The target is the C-terminal domain of vacuolar protein sorting-associated protein 28 homolog 2 (VPS28) from Arabidopsis thaliana. Its site is a mostly helical surface that brings together residues from both ends of the domain and mixes nonpolar side chains with charged and polar ones.

Target sequence: SNSASIVAECVQNFITSMDSLKLNMVAVDQVYPLLSDLSASLNKLSILPPDFEGKTKMKEWLSRLSKMGAADELTEQQSRQLHFDLESSYNSFMAAL

The binder is an antibody Fv, and its starting sequences are: VH: QVQLQESGPGLVKPSETLSLTCTVSGFSISEASWHWVRQAPGKGLEWLGVIYKIGITVYNTPFTSRLTISVDTSKNQFSLKLSSVTAADTAVYYCARNDGLALDHWGQGTLVTVSS VL: EIVLTQSPDFQSVTPKEKVTITCRASQSVYTYLHWYQQKPDQSPKLLIKHVFTLESGIPSRFSGSGSGTDFTLTINSLEAEDAATYYCQQSLGLDDTFGQGTKLEIK

The predicted pose of the binder on its target:
Amino acid sequence: SNSASIVAECVQNFITSMDSLKLNMVAVDQVYPLLSDLSASLNKLSILPPDFEGKTKMKEWLSRLSKMGAADELTEQQSRQLHFDLESSYNSFMAAL
Amino acid sequence: QVQLQESGPGLVKPSETLSLTCTVSGFSISEASWHWVRQAPGKGLEWLGVIYKIGITVYNTPFTSRLTISVDTSKNQFSLKLSSVTAADTAVYYCARNDGLALDHWGQGTLVTVSS
Amino acid sequence: EIVLTQSPDFQSVTPKEKVTITCRASQSVYTYLHWYQQKPDQSPKLLIKHVFTLESGIPSRFSGSGSGTDFTLTINSLEAEDAATYYCQQSLGLDDTFGQGTKLEIK
């Protein structure tokens, strides 16, 4: 039962992150909280191993974003890569369920 | 070779519980997610719900109060229980496997008629 | 809830012709859209998963396209055995939805 709500939270965070990029919300101060929320929700879900692709990829992105200025924007290439990483991670997440 | 087969009573009285079992062969039920889909005579496909391999169930909204999907790993089976049935629940019921993306294997379907 | 609306509901088609069936989602489903074929008195059969990927054993005359909200199933050279009802299905979240179906009949 508690796992069900955590899974729903993860799904919502994945979709919200992908939706935001589709709407061209690419400023670091808009993207970082989305990925932080996603990463936090994934860490709550005990069925996922520590090296689950989504945890790893989101940590890498958060590290990258933390070295940029808050008003900086992802380049078009970075935005495409992040969307790809989100979708790939989401596919892996759904396969783990 | 993966095969799914629905079984259960073909006739159920109104207000009673419809109970079906899907027997899976050629594949371990613990390794995928499993869906129930129905189709009323002459109508389209209606998704009922899923049980994920981690044990979480998700039901189509109209059925949340009446539907239970469960797994019996020792028998390699999963089941559907739909309570308080009416004539509107008359349909062919299908079980299906999710391959991680889509419903890649389906049972042959079993007709359940709700009638006095 | 994500609603999938197919067009047309019904189409009478001639063998050898190209046929297109559309599926429109009420909100973006990205690429989590799949197509099924159901012949009379048979179970549905997966044709295409993830918008583009033909399932093993499905003839190459079937193809899929689209993304987001607008998706198309194409049969490039219709054969008589393709007379069936076709459904799209989305799997973006934890719950799924089917379109209402498109019935193809041979003229």

Residues are numbered sequentially along each chain shown, not by an antibody numbering scheme. All structures and outcomes here are computed predictions about the interface, not measurements.

In the starting design, heavy-chain Tyr52, Lys53 and Ile54 of CDR-H2 gather around target Leu97, while heavy-chain Ile56 lies against target Ser3, Ala4 and Val7. In CDR-L1, light-chain Tyr30, Thr31 and Tyr32 form hydrogen bonds with target Asp19, Glu87 and Asn91, respectively. In CDR-L3, light-chain Leu92 and Leu94 cover nonpolar helical surface. Each design is made from the running best and compared with it, beginning with this one.

Q: What do the light-chain substitutions Glu55→Asp/Gly93→Ile/Leu94→Ile do?

A: They are predicted to destabilize the complex severely, so the starting design remains the running best. Beforehand, light-chain Leu94 rests on target Val7, Ala8, Val11 and Met94, Gly93 just grazes the target, and Glu55 in CDR-L2 makes no lasting contact. The variant cannot be placed reliably, so its contacts are unknown. Adjacent β-branched isoleucines may distort CDR-L3, but no substitution is tested alone.

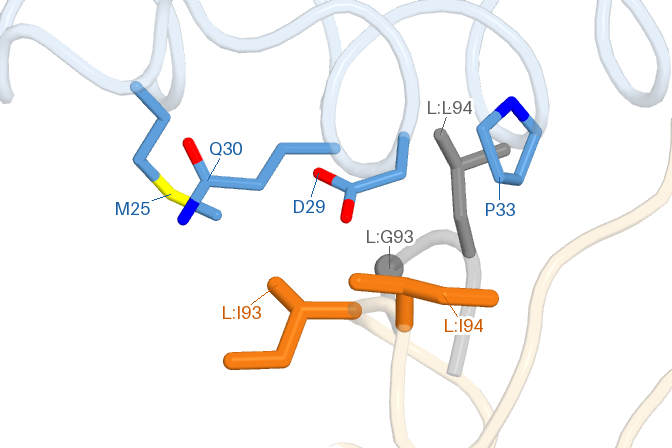
Light-chain Leu94→Ile/Gly93→Ile, with the old binder laid onto the new pose, old side chains in gray, new ones in orange, and target Met25, Asp29, Gln30 and Pro33 in blue. Dashes in these pictures mark polar contacts in a single prediction; the discussion ignores those that don't recur across predictions.

Q: How does heavy-chain Leu101→Met fare with light-chain Tyr30→Phe/Phe52→Ser?

A: This design is predicted to improve binding and becomes the running best. Without its hydroxyl, light-chain residue 30 gives up hydrogen bonds to the target's Asp19 side chain and the backbone of Met18 and Asp19. The ring still lies on target Met18 and His83, and now also on Asp19 and Lys22, so packing may compensate. Heavy-chain 101 in CDR-H3 and light-chain 52 in CDR-L2 have no consistent contact before or after, and the source of the gain is unresolved.

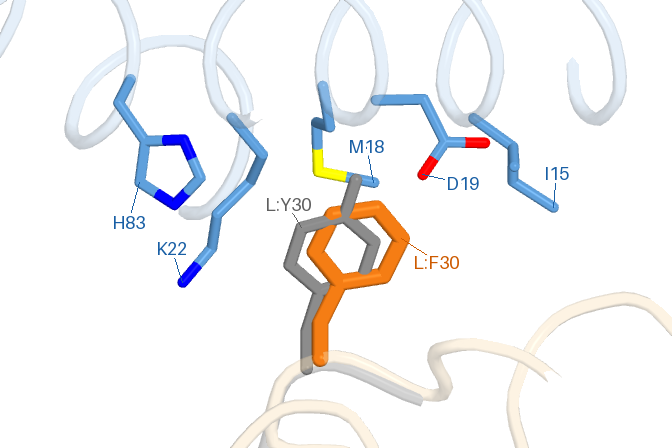
Light-chain Tyr30→Phe beside target Ile15, Met18, Asp19, Lys22 and His83.

Q: What follows from heavy-chain Ile54→Phe with light-chain Phe30→Gln/Thr31→Arg?

A: The combination is expected to hurt greatly and is dropped. In the running best, heavy-chain Ile54 fits against target Ile47 and Leu97 and shares a backbone hydrogen bond with Leu97. Light-chain Phe30 supplies aromatic packing, and Thr31 bonds to target Glu87. No dependable pose emerges for the variant. Crowding by the larger phenylalanine and arginine, or loss of the ring at 30, could be responsible.

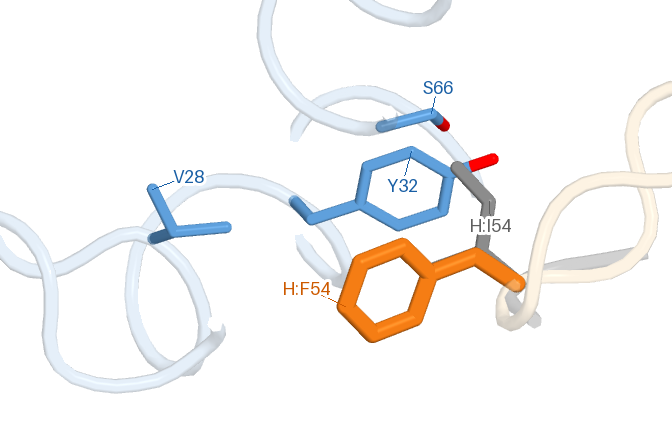
Heavy-chain Ile54→Phe, with the old binder overlaid on the new pose and target Val28, Tyr32 and Ser66 drawn.

Q: What is the effect of heavy-chain Ile29→Val alone?

A: It is predicted to stabilize the complex slightly and is carried forward. This CDR-H1 residue does not engage the target in either form. Elsewhere, heavy-chain Met101 and light-chain Leu94 gain packing against target Met94, which suggests that the smaller side chain acts indirectly, through how the loops settle.

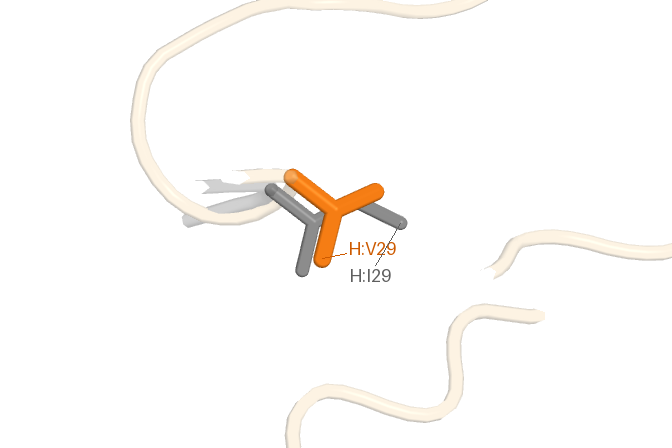
Heavy-chain Ile29→Val, with no target residue near enough to draw.

Q: And the same shortening in CDR-H2, heavy-chain Ile56→Val?

A: Predicted binding is about the same, and the running best stands. Isoleucine reaches target Ser3, Ala4 and Val7, whereas valine keeps only Ala4. Light-chain Ser28 also loses its contact with target Lys22, as does light-chain Leu94 with target Met94. The extra reach of isoleucine appears dispensable.

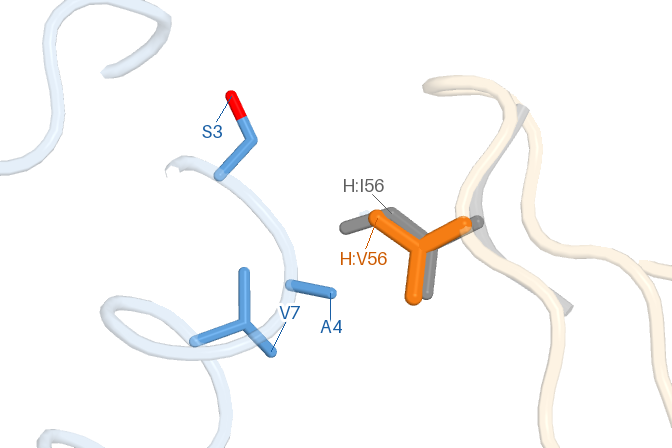
Heavy-chain Ile56→Val next to target Ser3, Ala4 and Val7.

Q: How does the complex respond to light-chain Tyr32→Ile?

A: This substitution is predicted to impair binding severely and is not kept. The tyrosine lies against target Tyr90 and Asn91 and forms a hydrogen bond with Asn91. With isoleucine, the binder's placement becomes uncertain. A short, branched, nonpolar side chain probably lacks both the reach and the polar tip that this part of the target favors.

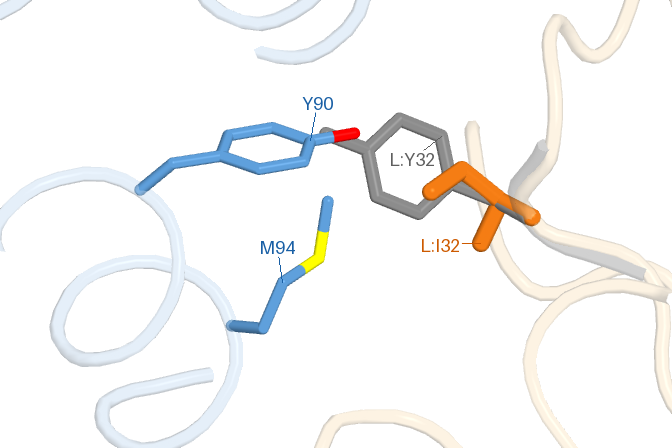
Light-chain Tyr32→Ile near target Tyr90 and Met94, with the old binder laid onto the new pose.

Q: What happens with heavy-chain Glu31→Ser/Met101→Leu/Ala102→Ser and light-chain Phe30→Tyr?

A: The design is expected to hurt binding and is set aside. Light-chain Tyr30 recovers its hydrogen bonds to target Met18 and Asp19, but heavy-chain Leu101 lacks methionine's contact with target Met94. Light-chain Leu94 and Ser28 also slip from target Met94 and Lys22, respectively. Heavy-chain 31 and 102 make no stable contact in either form. Thinner packing around target Met94 is a plausible cause, though it is not isolated.

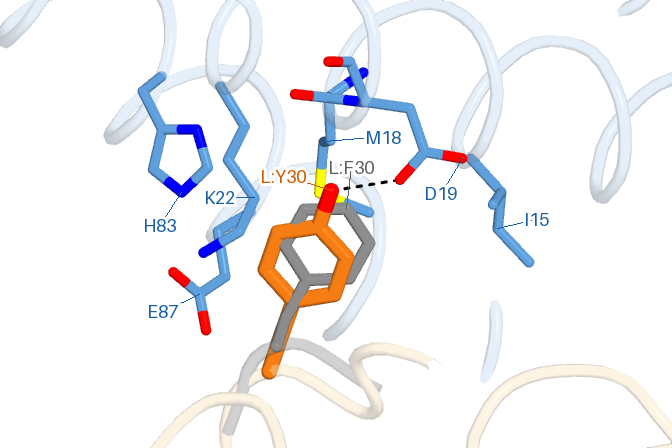
Light-chain Phe30→Tyr among target Ile15, Met18, Asp19, Lys22, His83 and Glu87.

Q: What comes of heavy-chain Ile56→Val/Gly100→Gln with light-chain Gly93→Thr/Asp95→Leu?

A: Together they are expected to help slightly, and all four enter the running best. Heavy-chain Val56 holds target Ser3 and Ala4 but lets go of Val7. Light-chain Thr93 brushes target Ile15 and Tyr90, where glycine also skimmed Val11 and Met94. Heavy-chain 100 and light-chain 95 have no persistent contact before or after. The contacts do not explain this small gain.

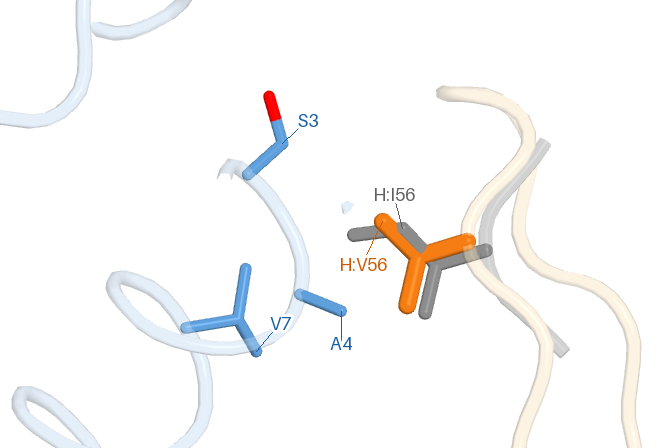
Heavy-chain Ile56→Val with target Ser3, Ala4 and Val7.

Q: Where does heavy-chain Ser28→Pro/Tyr52→Phe with light-chain Phe30→Tyr/Thr31→Ser stand?

A: It is predicted to leave binding essentially unchanged and is not adopted. Heavy-chain Phe52 covers target Met94 and Leu97 as tyrosine does, and light-chain Ser31 preserves the hydrogen bond to target Glu87. A ring at the former position and a hydroxyl at the latter may therefore suffice. Light-chain Tyr30 regains its hydrogen bonds without evident benefit, and heavy-chain 28 stays out of the interface.

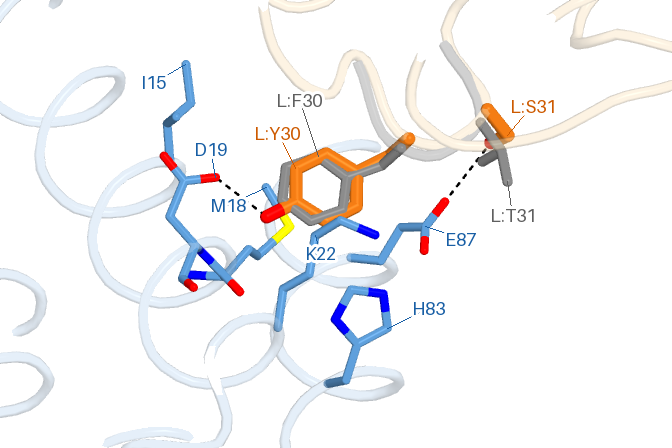
Light-chain Phe30→Tyr/Thr31→Ser facing target Ile15, Met18, Asp19, Lys22, His83 and Glu87.

Q: What about heavy-chain Tyr52→Leu/Val56→Phe/Met101→Trp with light-chain Thr31→Lys?

A: These substitutions are predicted to destabilize the complex greatly, and none is kept. Heavy-chain Leu52 retains target Leu97 but loses Met94, and heavy-chain Phe56 trades target Ser3 for Val7. Light-chain Lys31 loses the hydrogen bond to target Glu87, despite its complementary charge, and only grazes Asn91. Light-chain Tyr32 and Leu94 lose packing on target Asn91 and Val7, respectively.

New contacts do form, including hydrogen bonds from heavy-chain Trp101 and Ser33 to the backbone of target Met94 and Leu97. They apparently cannot offset the disturbed fit, although the blame cannot be assigned to one substitution.

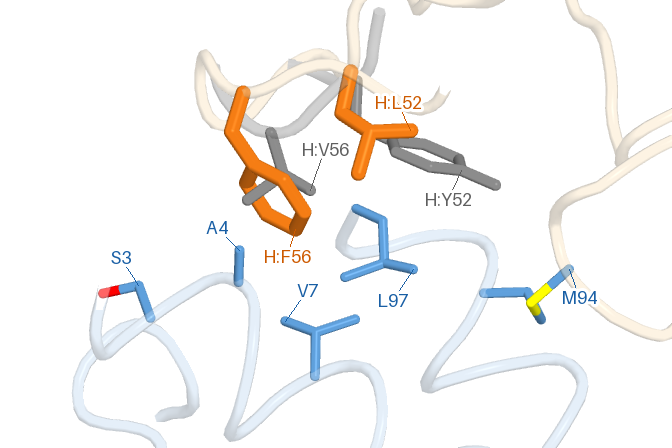
Heavy-chain Val56→Phe/Tyr52→Leu with target Ser3, Ala4, Val7, Met94 and Leu97.

Q: What does light-chain Val51→Ala do?

A: It is expected to make little difference, so the running best stays. Neither side chain at this CDR-L2 position holds onto the target. Light-chain Ser28 loses its packing on target Lys22, which suggests that this contact is a minor one.

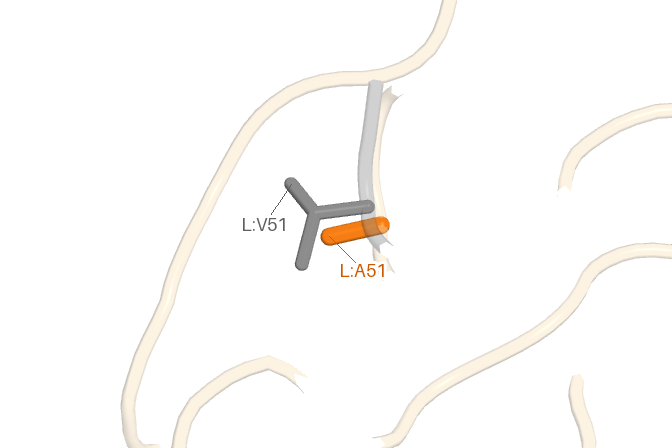
Light-chain Val51→Ala, with no target residue close enough to show.

Q: How does heavy-chain Tyr52→Met/Ile54→Asp with light-chain Phe30→Met/Leu94→Asp compare?

A: It is predicted to impair binding sharply and is discarded. Heavy-chain Ile54 and light-chain Leu94 normally sit on nonpolar target side chains, where aspartate would be costly to bury without a partner for its charge. The aromatic rings at heavy-chain 52 and light-chain 30 disappear as well. Any of these could contribute, but there is no trustworthy pose in which to check.

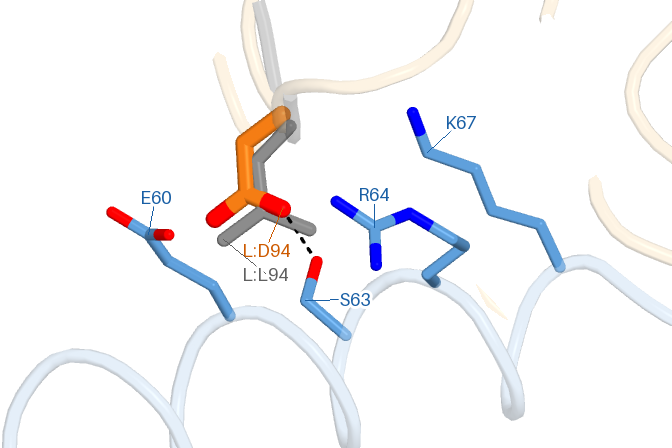
Light-chain Leu94→Asp, with the old binder superposed on the new pose and target Glu60, Ser63, Arg64 and Lys67 drawn.

Q: What results from light-chain Phe30→Tyr/Tyr32→Lys/Leu92→Phe?

A: The predicted stability of the complex hardly changes, and the running best is retained. Light-chain Lys32 gives up the ring's packing but keeps the hydrogen bond to target Asn91 and adds a salt bridge to Glu87. Light-chain Phe92 keeps its backbone hydrogen bond to target Tyr90 and extends its packing from Ile15 to Met18 and Tyr90. Light-chain Tyr30 bonds to target Met18 and Asp19 again, and light-chain Ser28 gains a bond to target Lys22, while light-chain Leu94 loses target Val7. Unlike isoleucine, lysine offers length and a polar tip, which may be why it is tolerated, though its companions could be compensating.

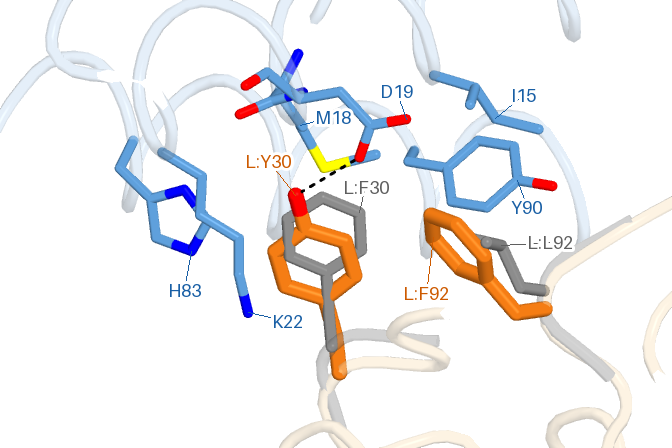
Light-chain Phe30→Tyr/Leu92→Phe beside target Ile15, Met18, Asp19, Lys22, His83 and Tyr90.

Q: How does heavy-chain Val56→Leu fare with light-chain Phe30→Asn/Tyr32→Asp/Thr93→Phe?

A: This design is expected to hurt binding badly and is not carried forward. Its pose is too uncertain to give contacts. Light-chain Asp32 would put a short, negative side chain where tyrosine meets target Glu87, Tyr90 and Asn91, possibly repelling the glutamate. Light-chain Asn30 removes a ring, and Phe93 adds bulk where threonine only skims the target. Heavy-chain Leu56, at the position facing target Ser3 and Ala4, is chemically milder, but the effects cannot be separated.

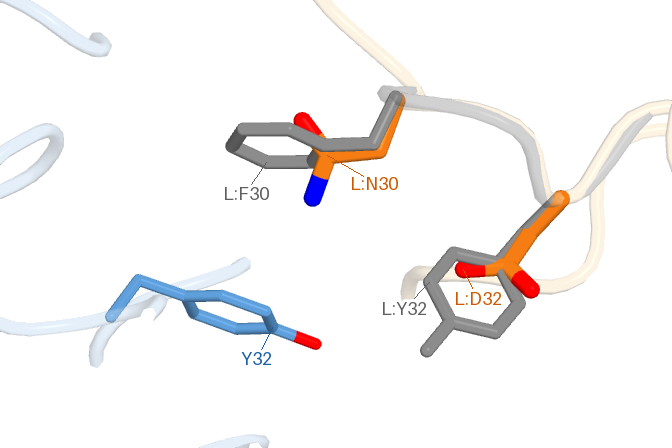
Light-chain Phe30→Asn/Tyr32→Asp, with the old binder laid onto the new pose and the target's own Tyr32 drawn.

The overall best design carries heavy-chain Ile29→Val/Ile56→Val/Gly100→Gln/Leu101→Met and light-chain Tyr30→Phe/Phe52→Ser/Gly93→Thr/Asp95→Leu. It is predicted to improve binding greatly over the start, and its interface is modelled with confidence.

Its sequences are: VH: QVQLQESGPGLVKPSETLSLTCTVSGFSVSEASWHWVRQAPGKGLEWLGVIYKIGVTVYNTPFTSRLTISVDTSKNQFSLKLSSVTAADTAVYYCARNDQMALDHWGQGTLVTVSS VL: EIVLTQSPDFQSVTPKEKVTITCRASQSVFTYLHWYQQKPDQSPKLLIKHVSTLESGIPSRFSGSGSGTDFTLTINSLEAEDAATYYCQQSLTLLDTFGQGTKLEIK

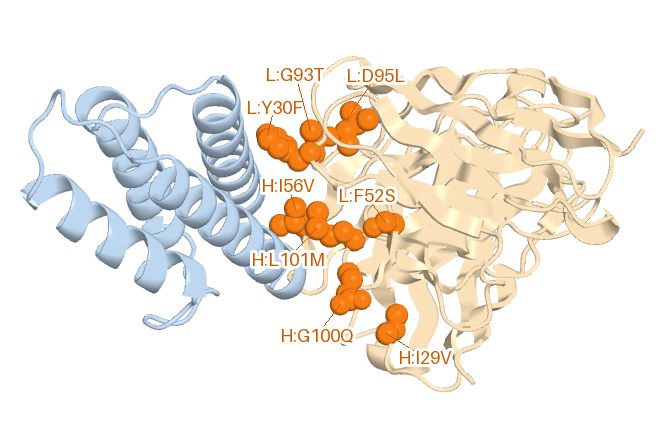
The whole final complex, with the target in pale blue, the binder in pale orange, and side chains that differ from the start as orange spheres.

The predictions favor a binder that covers the target's nonpolar surface with well-fitted hydrophobic side chains. Around target Met94 and Leu97, that means an aromatic ring at heavy-chain 52, isoleucine at 54 and methionine at 101, with backbone hydrogen bonds from heavy-chain 53 and 54. Light-chain Leu94 covers target Val7, Ala8, Val11 and Met94, and leucine or phenylalanine at light-chain 92 covers target Ile15. Heavy-chain 56 accepts isoleucine or valine, and valine has a slight edge at heavy-chain 29, away from the interface.

On the more polar side, the predictions favor a small hydroxyl side chain at light-chain 31 for target Glu87, and a long hydrogen-bonding one at light-chain 32 for target Asn91. Light-chain 30 suits an aromatic ring against target Met18 and His83, with no clear preference between phenylalanine and tyrosine.

The clearest thing to avoid is isoleucine at light-chain 32. The other warnings come only from combined substitutions: aspartate on the nonpolar patches or beside target Glu87, long basic residues at light-chain 31, bulky ones at light-chain 93 or heavy-chain 54, and loss of the rings at light-chain 30 or heavy-chain 52.